The binder covers a mostly helical surface of its target, a bacteriocin immunity protein from Actinomycetes. This surface offers greasy leucines, exposed aromatic rings and, around them, charged side chains of both signs. The binder is a nanobody, a single antibody domain that makes contact mainly through three loops, CDR1, CDR2 and CDR3. Both chains are numbered sequentially from their first residue.

Target sequence: MNIEIEDFIDVLNEGLKKYLKQNNYSVDKSFYDQLEKKLHHELSRPFNEQLFTPTQLLNNYVQKNLNSTLRLTPFDLGEEFRSTLLRWGVAKAKFLDE

Starting binder sequence: DVQLVESGGGLVQAGGSLRLSCAASGFTFSNFHMYWGRQAPGKGREWVSGIDSSGGATAYASSVKGRFTISRDNAKNTLYLQMNNLKPEDTALYYCVKFPFNERTGLPTGPGSVYWGQGTQVTVSS

Computed backbone of the complex, before any changes:
């Protein structure tokens, strides 16, 4: 992967924190710690074993652990997340071509 | 169904400019990330640039950043690459690339469905 997983997770978390604050959700530190573990686990797997996009992983987590009616899009998570998602897409494309 | 047709390649002197186009059909263009890739003689394929579904977020390989500009016109189902200050090392077959990721829904549209066009040749002479 051409992007450090830790940087990707940081961008995801910052986008989510901003979204939750703007929409009046309050969560504790363990919410983010568990999310980080799940993201790291899935994004570290070989691409052919990854079942979900980064956006789907986030939605599955927030729907289970916060509000089952939430439907986040990349646009809800901000421009830096969208740019990072493009770089994830490049890494996945290289894998699919091998 | 999915068709990607590149055009605008040609022979150009170093320092020159070219504008590539990619006509897309067979899918809802405005829902997808689009990319440019290239393959130089004797080398593997490499990514060049990417753009999100709205055109608001872009990404570039370090070798082309500052010289190339990706853009899209969703009304015309067309992807563009403006290439400035071209160098001999930019000589390659350039491909329009569609990823299987539907950005609007955040859902995969089919694992392993990366589509590449036939490519358009760019040759930069010294």
């Amino acid at each position: 992967m051409n992007i450090e997983i830790e940087d990707f997770i940081d961008v995801l978390n910052e986008g989510l924190k901003k979204y939750l604050k703007q929409n009046n959700y309050s969560v504790d530190k363990s919410f983010y710690d568990q999310l980080e573990k799940k993201l790291h686990h899935e994004l570290s797997r070989p691409f052919n074993e990854q079942l979900f996009t980064p956006t789907q992983l986030l939605n599955n987590y927030v729907q289970k652990n916060l509000n089952s009616t939430l439907r986040l899009t990349p646009f809800d998570l901000g421009e830096e997340f969208r740019s990072t998602l493009l770089r994830w897409g490049v890494a996945k494309a290289k894998f699919l071509d091998e | 169904d999915v068709q990607l047709v590149e055009s605008g390649g040609g022979l150009v002197q170093a320092g020159g400019s070219l504008r590539l186009s990619c006509a897309a059909s067979g899918f809802t263009f405005s829902n997808f990330h689009m990319y440019w890739g290239r393959q130089a003689p004797g080398k593997g394929r490499e990514w060049v640039s990417g753009i999100d579904s709205s055109g608001g977020a872009t990404a570039y390989a370090s070798s082309v950043k500052g010289r190339f500009t990706i853009s899209r016109d969703n009304a015309k189902n067309t992807l563009y690459l403006q290439m400035n200050n071209l160098k001999p090392e930019d000589t390659a077959l350039y491909y329009c690339v569609k990823f299987p990721f539907n950005e609007r829904t955040g859902l995969p549209t089919g694992p392993g469905s990366v589509y590449w066009g036939q490519g358009t040749q760019v040759t930069v002479s010294s």

On the target, L85, L86, G89, V90 and A93 lie in helical structure at the heart of the site. R82 and D97 add charge, while T53, Q56, P74 and F75 widen the surface. In the starting model, the binder's Y35 hydrogen-bonded to the backbone of L86, its D52 formed a salt bridge with R82, and its CDR3 lay across much of the rest.

Structures and outcomes alike, whether gains, losses or no change, are computed estimates, not measurements. Whether any of these designs really binds is unknown. Each design was compared with the parent sequence, the best-ranked one so far.

## Design 1: I51S and P108F

Two swaps were made together. I51S replaced a greasy CDR2 residue, which only grazed the target's L86, with a small polar one. P108F put an aromatic ring in CDR3 where proline had rested against Q56.

The interaction made by the I51S, P108F variant was predicted to gain strength over the parent sequence, and both swaps were carried forward. S51 still made only slight contact with L86, while F108 now packed against the target's L51. The larger nonpolar surface of F108 may have helped, but the pair was not separated, so neither swap can take the credit.

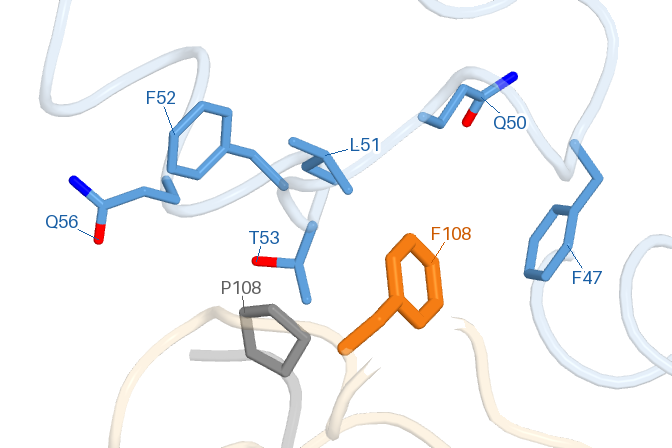
Close-up of P108F, with the old side chain in gray, the new one in orange and target residues F47, Q50, L51, F52, T53 and Q56 in blue. Each close-up shows one of several predicted models, with close polar atoms joined by dashes; some don't hold up in repeat predictions, and the text doesn't count them.

## Design 2: G112L

Also in CDR3, G112 had no lasting contact with the target. The swap to leucine gave this position a sizeable nonpolar side chain.

Put simply, G112L was predicted to make this binder stick to the target more tightly, and it joined the parent sequence. L112 itself only brushed L96, while the binder's L107 gained packing against Q56. These modest contacts do not fully explain the improvement.

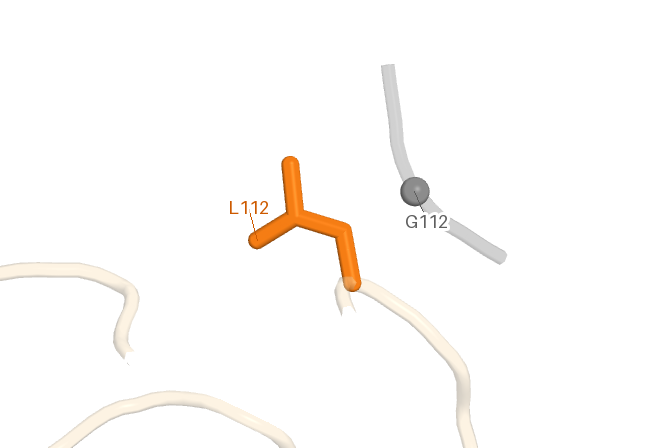
Close-up of G112L, where no target residue is close enough to be drawn.

## Design 3: F101W

F101, in CDR3, packed against the target's T53, P74 and L85. The swap to tryptophan kept an aromatic side chain but made it larger.

In this binder, F101W was predicted to reduce binding, so the parent sequence was unchanged. W101 kept T53 and L85 but lost P74. Elsewhere, the binder's F99 lost its packing on K92, and F108 lost its packing on W88. The larger ring system may have fitted less well among its neighbors.

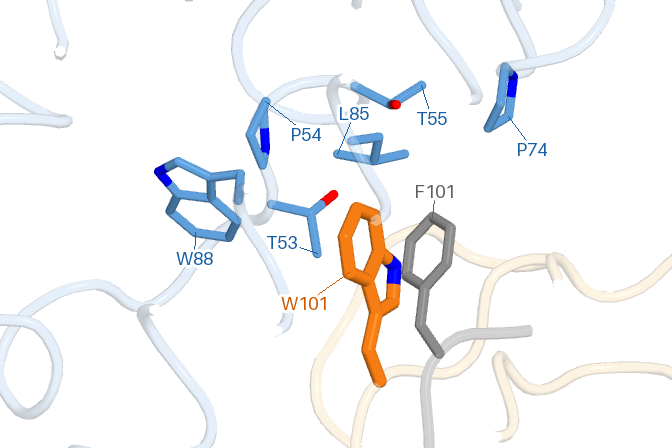
Close-up of F101W beside target residues T53, P54, T55, P74, L85 and W88.

## Design 4: V114F

V114, near the end of CDR3, packed against A93 and L96 of the target. The swap to phenylalanine stayed nonpolar but added considerable bulk.

The interaction made by the V114F variant was predicted to lose much of its strength against the parent sequence, which stayed in place. The model could not place F114 reliably, so its contacts cannot be read. The added size is a plausible cause.

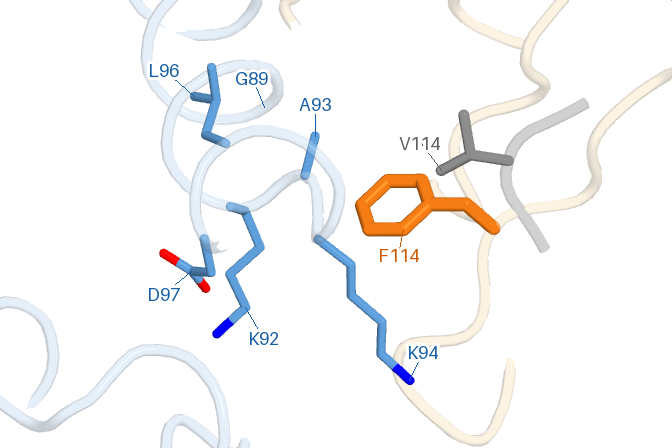
Close-up of V114F beside target residues G89, K92, A93, K94, L96 and D97.

## Design 5: D52N

In CDR2, D52 carried a negative charge and formed a salt bridge with the target's R82. The swap to asparagine kept a similar size and a polar character but removed the charge.

Put simply, D52N was predicted to make this binder stick to the target less tightly, and it was not kept. The position of N52 was too uncertain to interpret in detail. Still, a neutral side chain cannot form a salt bridge with R82, which probably accounts for at least part of the loss.

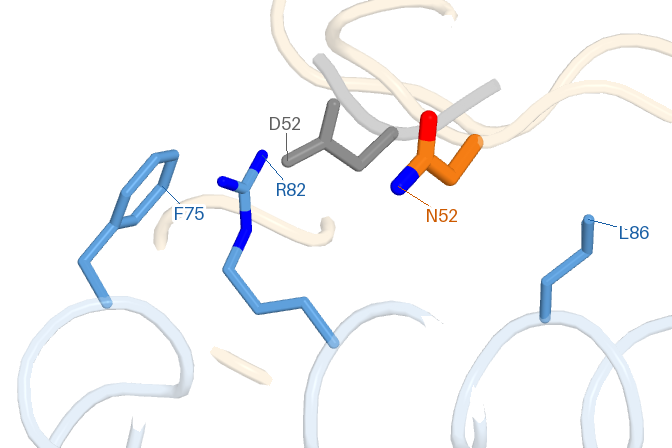
Close-up of D52N beside target residues F75, R82 and L86.

## Design 6: H33I

H33, in CDR1, packed against the target's L85 and L86. The swap to isoleucine exchanged a polar ring for a branched, fully nonpolar side chain.

In this binder, H33I was predicted to boost binding by a large margin, and I33 entered the parent sequence. I33 packed on L86 alone, but other binder residues gained contacts: Y35 with G89, W47 with K94 and F101 with W88. A nonpolar side chain probably suited the leucine surface better than histidine did.

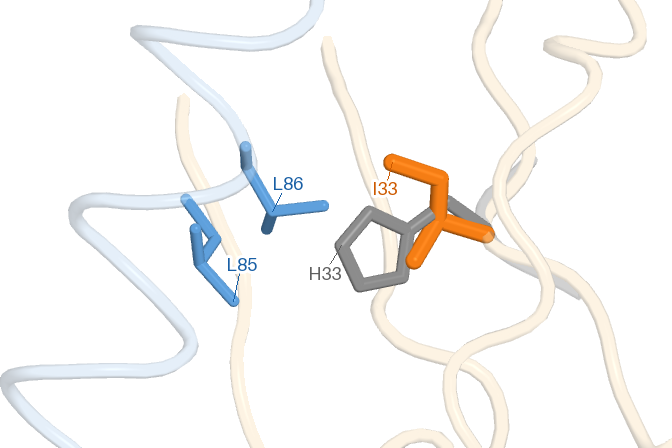
Close-up of H33I beside target residues L85 and L86.

## Design 7: A57H

A57, a small CDR2 residue, packed against R82 and S83 of the target. The swap to histidine brought a larger ring able to form hydrogen bonds.

The interaction made by the A57H variant was predicted to lose strength against the parent sequence, which was retained. This happened even though H57 hydrogen-bonded to both the side chain and the backbone of E79, and the binder's E103 gained a salt bridge with R82. Against those gains, Y35 lost M1, S54 lost F75, and the backbone of T58 lost its hydrogen bond to S83. The larger side chain may have disturbed these neighbors.

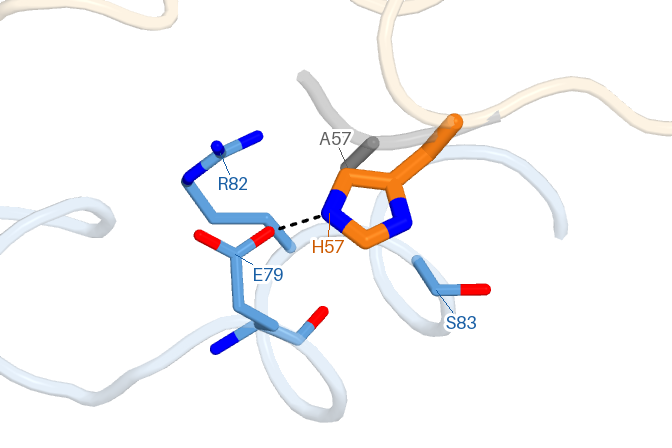
Close-up of A57H beside target residues E79, R82 and S83.

## Design 8: A57W

The same alanine, still resting on R82 and S83, was now exchanged for tryptophan, the largest natural side chain.

Put simply, A57W was predicted to make this binder stick to the target far less tightly, and the parent sequence stood. W57 had no dependable position in the model. Its size is the likeliest difficulty, in keeping with the loss seen for histidine.

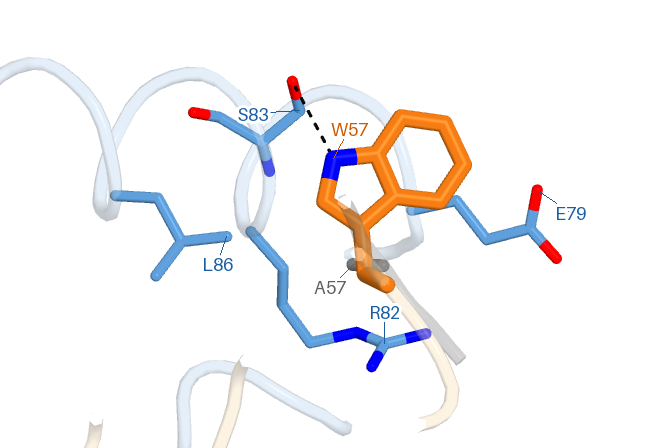
Close-up of A57W beside target residues E79, R82, S83 and L86.

## Design 9: I33L and Y35Q

Two CDR1 swaps were combined. I33L moved the branch point of a nonpolar side chain that packed on L86. Y35Q replaced an aromatic residue that packed on M1, L86, G89 and V90, and whose side chain hydrogen-bonded to the backbone of L86 and V90.

In this binder, I33L with Y35Q was predicted to reduce binding severely, and neither swap was kept. Neither new side chain could be placed with confidence. Losing the tyrosine ring is a likely contributor, but this design alone cannot divide the blame.

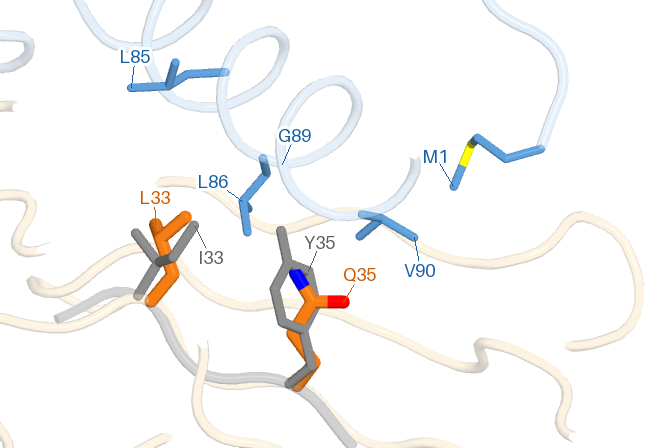
Close-up of Y35Q and I33L beside target residues M1, L85, L86, G89 and V90.

## Design 10: V114F

The V114F swap was made again, this time with I33 in the parent sequence. V114 still packed against A93 and L96.

The interaction made by the V114F variant was again predicted to lose much of its strength against the parent sequence, so valine remained. This time F114 could be seen packing on F47, G89, K92 and A93, but the whole binder had shifted. I33 gained L85 and P100 gained F47, while Y35 lost M1 and W47 lost A93 and K94. The bulk of phenylalanine probably favored a different, poorer arrangement.

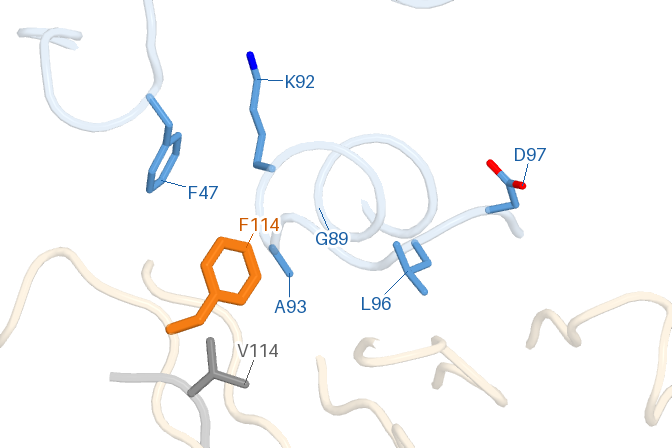
Close-up of V114F in the later parent sequence, beside target residues F47, G89, K92, A93, L96 and D97.

## Design 11: S54D

S54, in CDR2, packed against the target's F75. The swap to aspartate added a negative charge in the neighborhood of R82.

Put simply, S54D was predicted to make this binder stick to the target far less tightly, and it was set aside. D54 kept F75 and even formed a salt bridge with R82. However, Y35 lost M1, and the backbone of T58 lost its hydrogen bond to S83. Since D52 already paired with R82, a second acid may have added more repulsion than benefit.

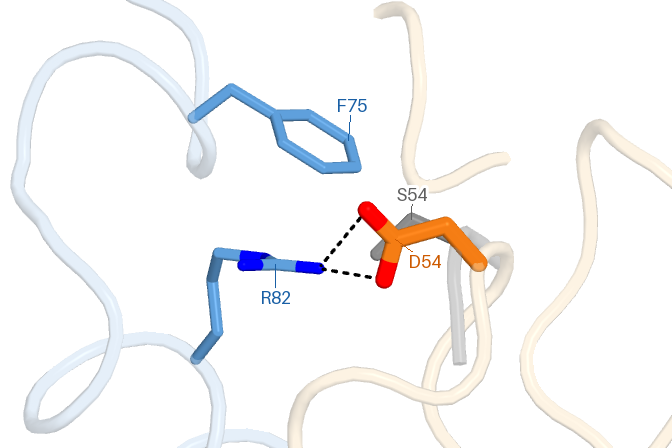
Close-up of S54D beside target residues F75 and R82.

## Design 12: Y35L

Y35 was now changed alone. Leucine could still offer a nonpolar surface to M1, L86, G89 and V90, but it had neither the aromatic ring nor the hydroxyl group of tyrosine.

In this binder, Y35L was predicted to reduce binding severely, leaving the parent sequence as it was. L35 was not placed reliably. Leucine's side chain cannot hydrogen-bond to the backbone of L86 or V90, which probably explains part of the loss.

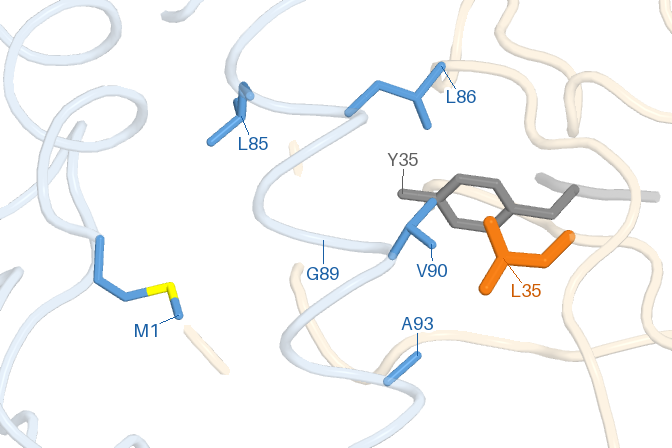
Close-up of Y35L beside target residues M1, L85, L86, G89, V90 and A93.

## Design 13: G50Y

G50, at the CDR2 edge of the interface, made only glancing contact with M1 and L86. The swap to tyrosine introduced a large aromatic side chain.

The interaction made by the G50Y variant was predicted to lose much of its strength against the parent sequence, which kept its glycine. The model gave no trustworthy placement for Y50. There may simply have been too little room for the ring.

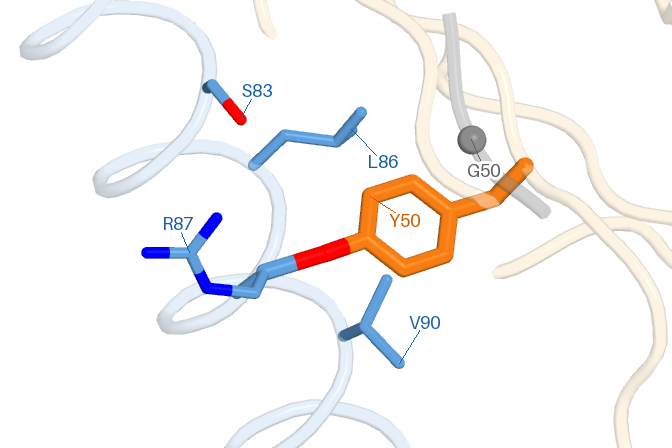
Close-up of G50Y beside target residues S83, L86, R87 and V90.

## Design 14: R104P

R104, in CDR3, barely reached the target's T73. The swap to proline removed a long, positively charged side chain and left a compact nonpolar one.

Put simply, R104P was predicted to make this binder stick to the target more tightly, and P104 was carried forward. It packed against F75, although W47 lost its contact with K94. Nonpolar proline probably suited the aromatic F75 better than charged arginine did.

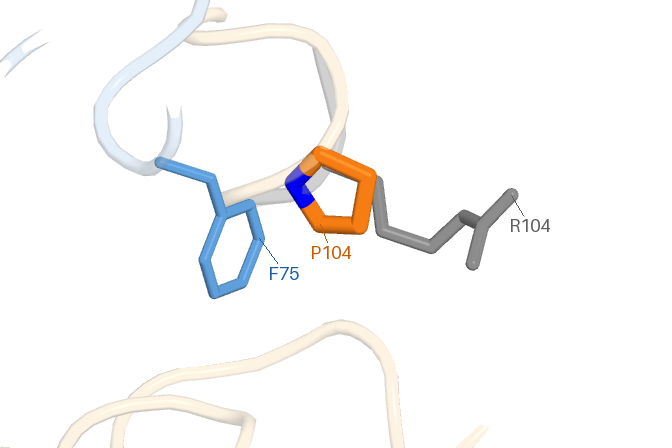
Close-up of R104P beside target residue F75.

## Design 15: G50A

G50 was revisited with the smallest possible addition, a single methyl group. The glycine still only grazed M1 and L86.

In this binder, G50A was predicted to reduce binding severely, and glycine stayed. A50 packed on L86 and W47 gained M1, but Y35 lost M1 as well as both its packing on L86 and its hydrogen bond to that residue's backbone. Even a methyl group here seems to have displaced the more valuable tyrosine.

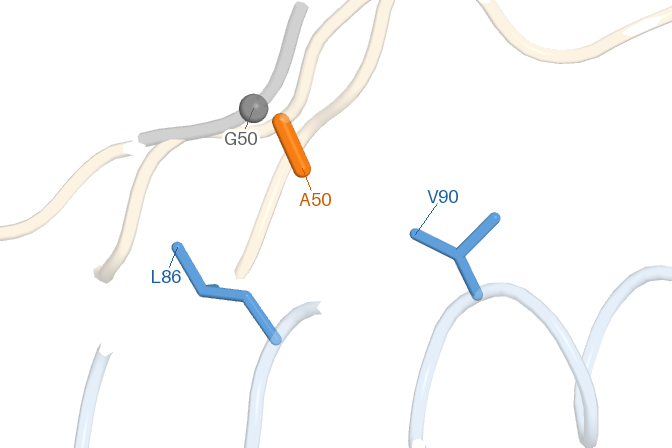
Close-up of G50A beside target residues L86 and V90.

## Design 16: A57D

At A57, which packed on R82 and S83, the swap to aspartate added a modest-sized side chain with a negative charge.

The interaction made by the A57D variant was predicted to lose much of its strength against the parent sequence, so alanine remained. D57 could not be positioned with confidence. Repulsion from the nearby acidic E79 may have contributed, though the uncertain model cannot confirm it.

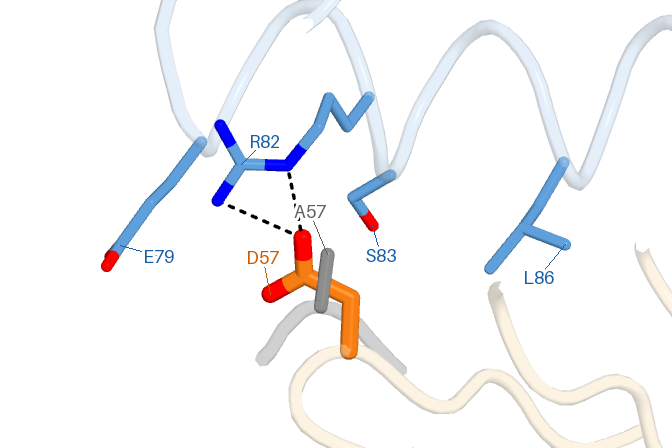
Close-up of A57D beside target residues E79, R82, S83 and L86.

## The best design and what the target wants

The best-ranked design was the parent sequence left after R104P, combining I51S, P108F, G112L, H33I and R104P. It was predicted to bind far more strongly than the starting binder.

Final binder sequence: DVQLVESGGGLVQAGGSLRLSCAASGFTFSNFIMYWGRQAPGKGREWVSGSDSSGGATAYASSVKGRFTISRDNAKNTLYLQMNNLKPEDTALYYCVKFPFNEPTGLFTGPLSVYWGQGTQVTVSS

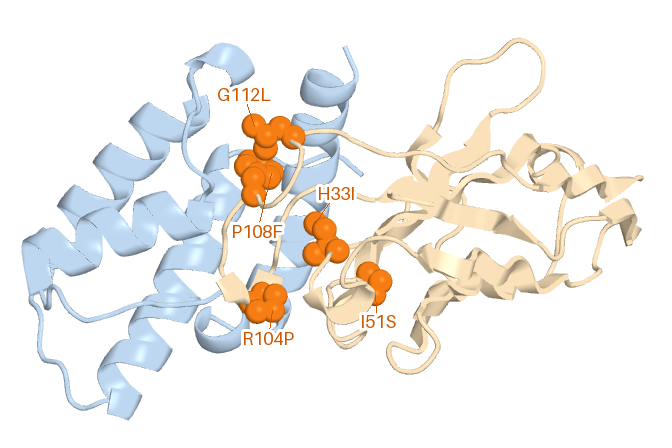
The whole final complex, with the target in pale blue, the binder in pale orange and the side chains that differ from the start as orange spheres.

The predictions favor a binder that meets the target's L86 with a nonpolar side chain at position 33 and a tyrosine at position 35. Isoleucine clearly outranked histidine at 33; leucine there was tried only alongside Y35Q, so it remains unjudged. Position 50 should stay glycine, since even alanine cost Y35 its hold on L86.

Around R82, the predictions favor one well-placed acid, D52, rather than its neutral counterpart or a second acid at 54. Position 57 calls for a small, uncharged side chain: alanine outranked histidine, tryptophan and aspartate, even though histidine gained hydrogen bonds.

In CDR3, phenylalanine is favored over tryptophan at 101, and valine over phenylalanine at 114. Proline at 104 suits F75. Leucine at 112 was favored for reasons its contacts leave unclear, and the benefit of F108 cannot be separated from that of S51. The final model also relies on F99 against W88, G89, K92 and A93, on the backbone of G106 bonding to T53, and on W116 bonding to D97, but none of these three was tested by a swap.

The broader lesson is to match greasy surface with nonpolar side chains of the right size, to keep the D52 salt bridge, and to be wary of added bulk or charge where the binder already fits closely. A new contact is not enough if it disturbs better ones nearby.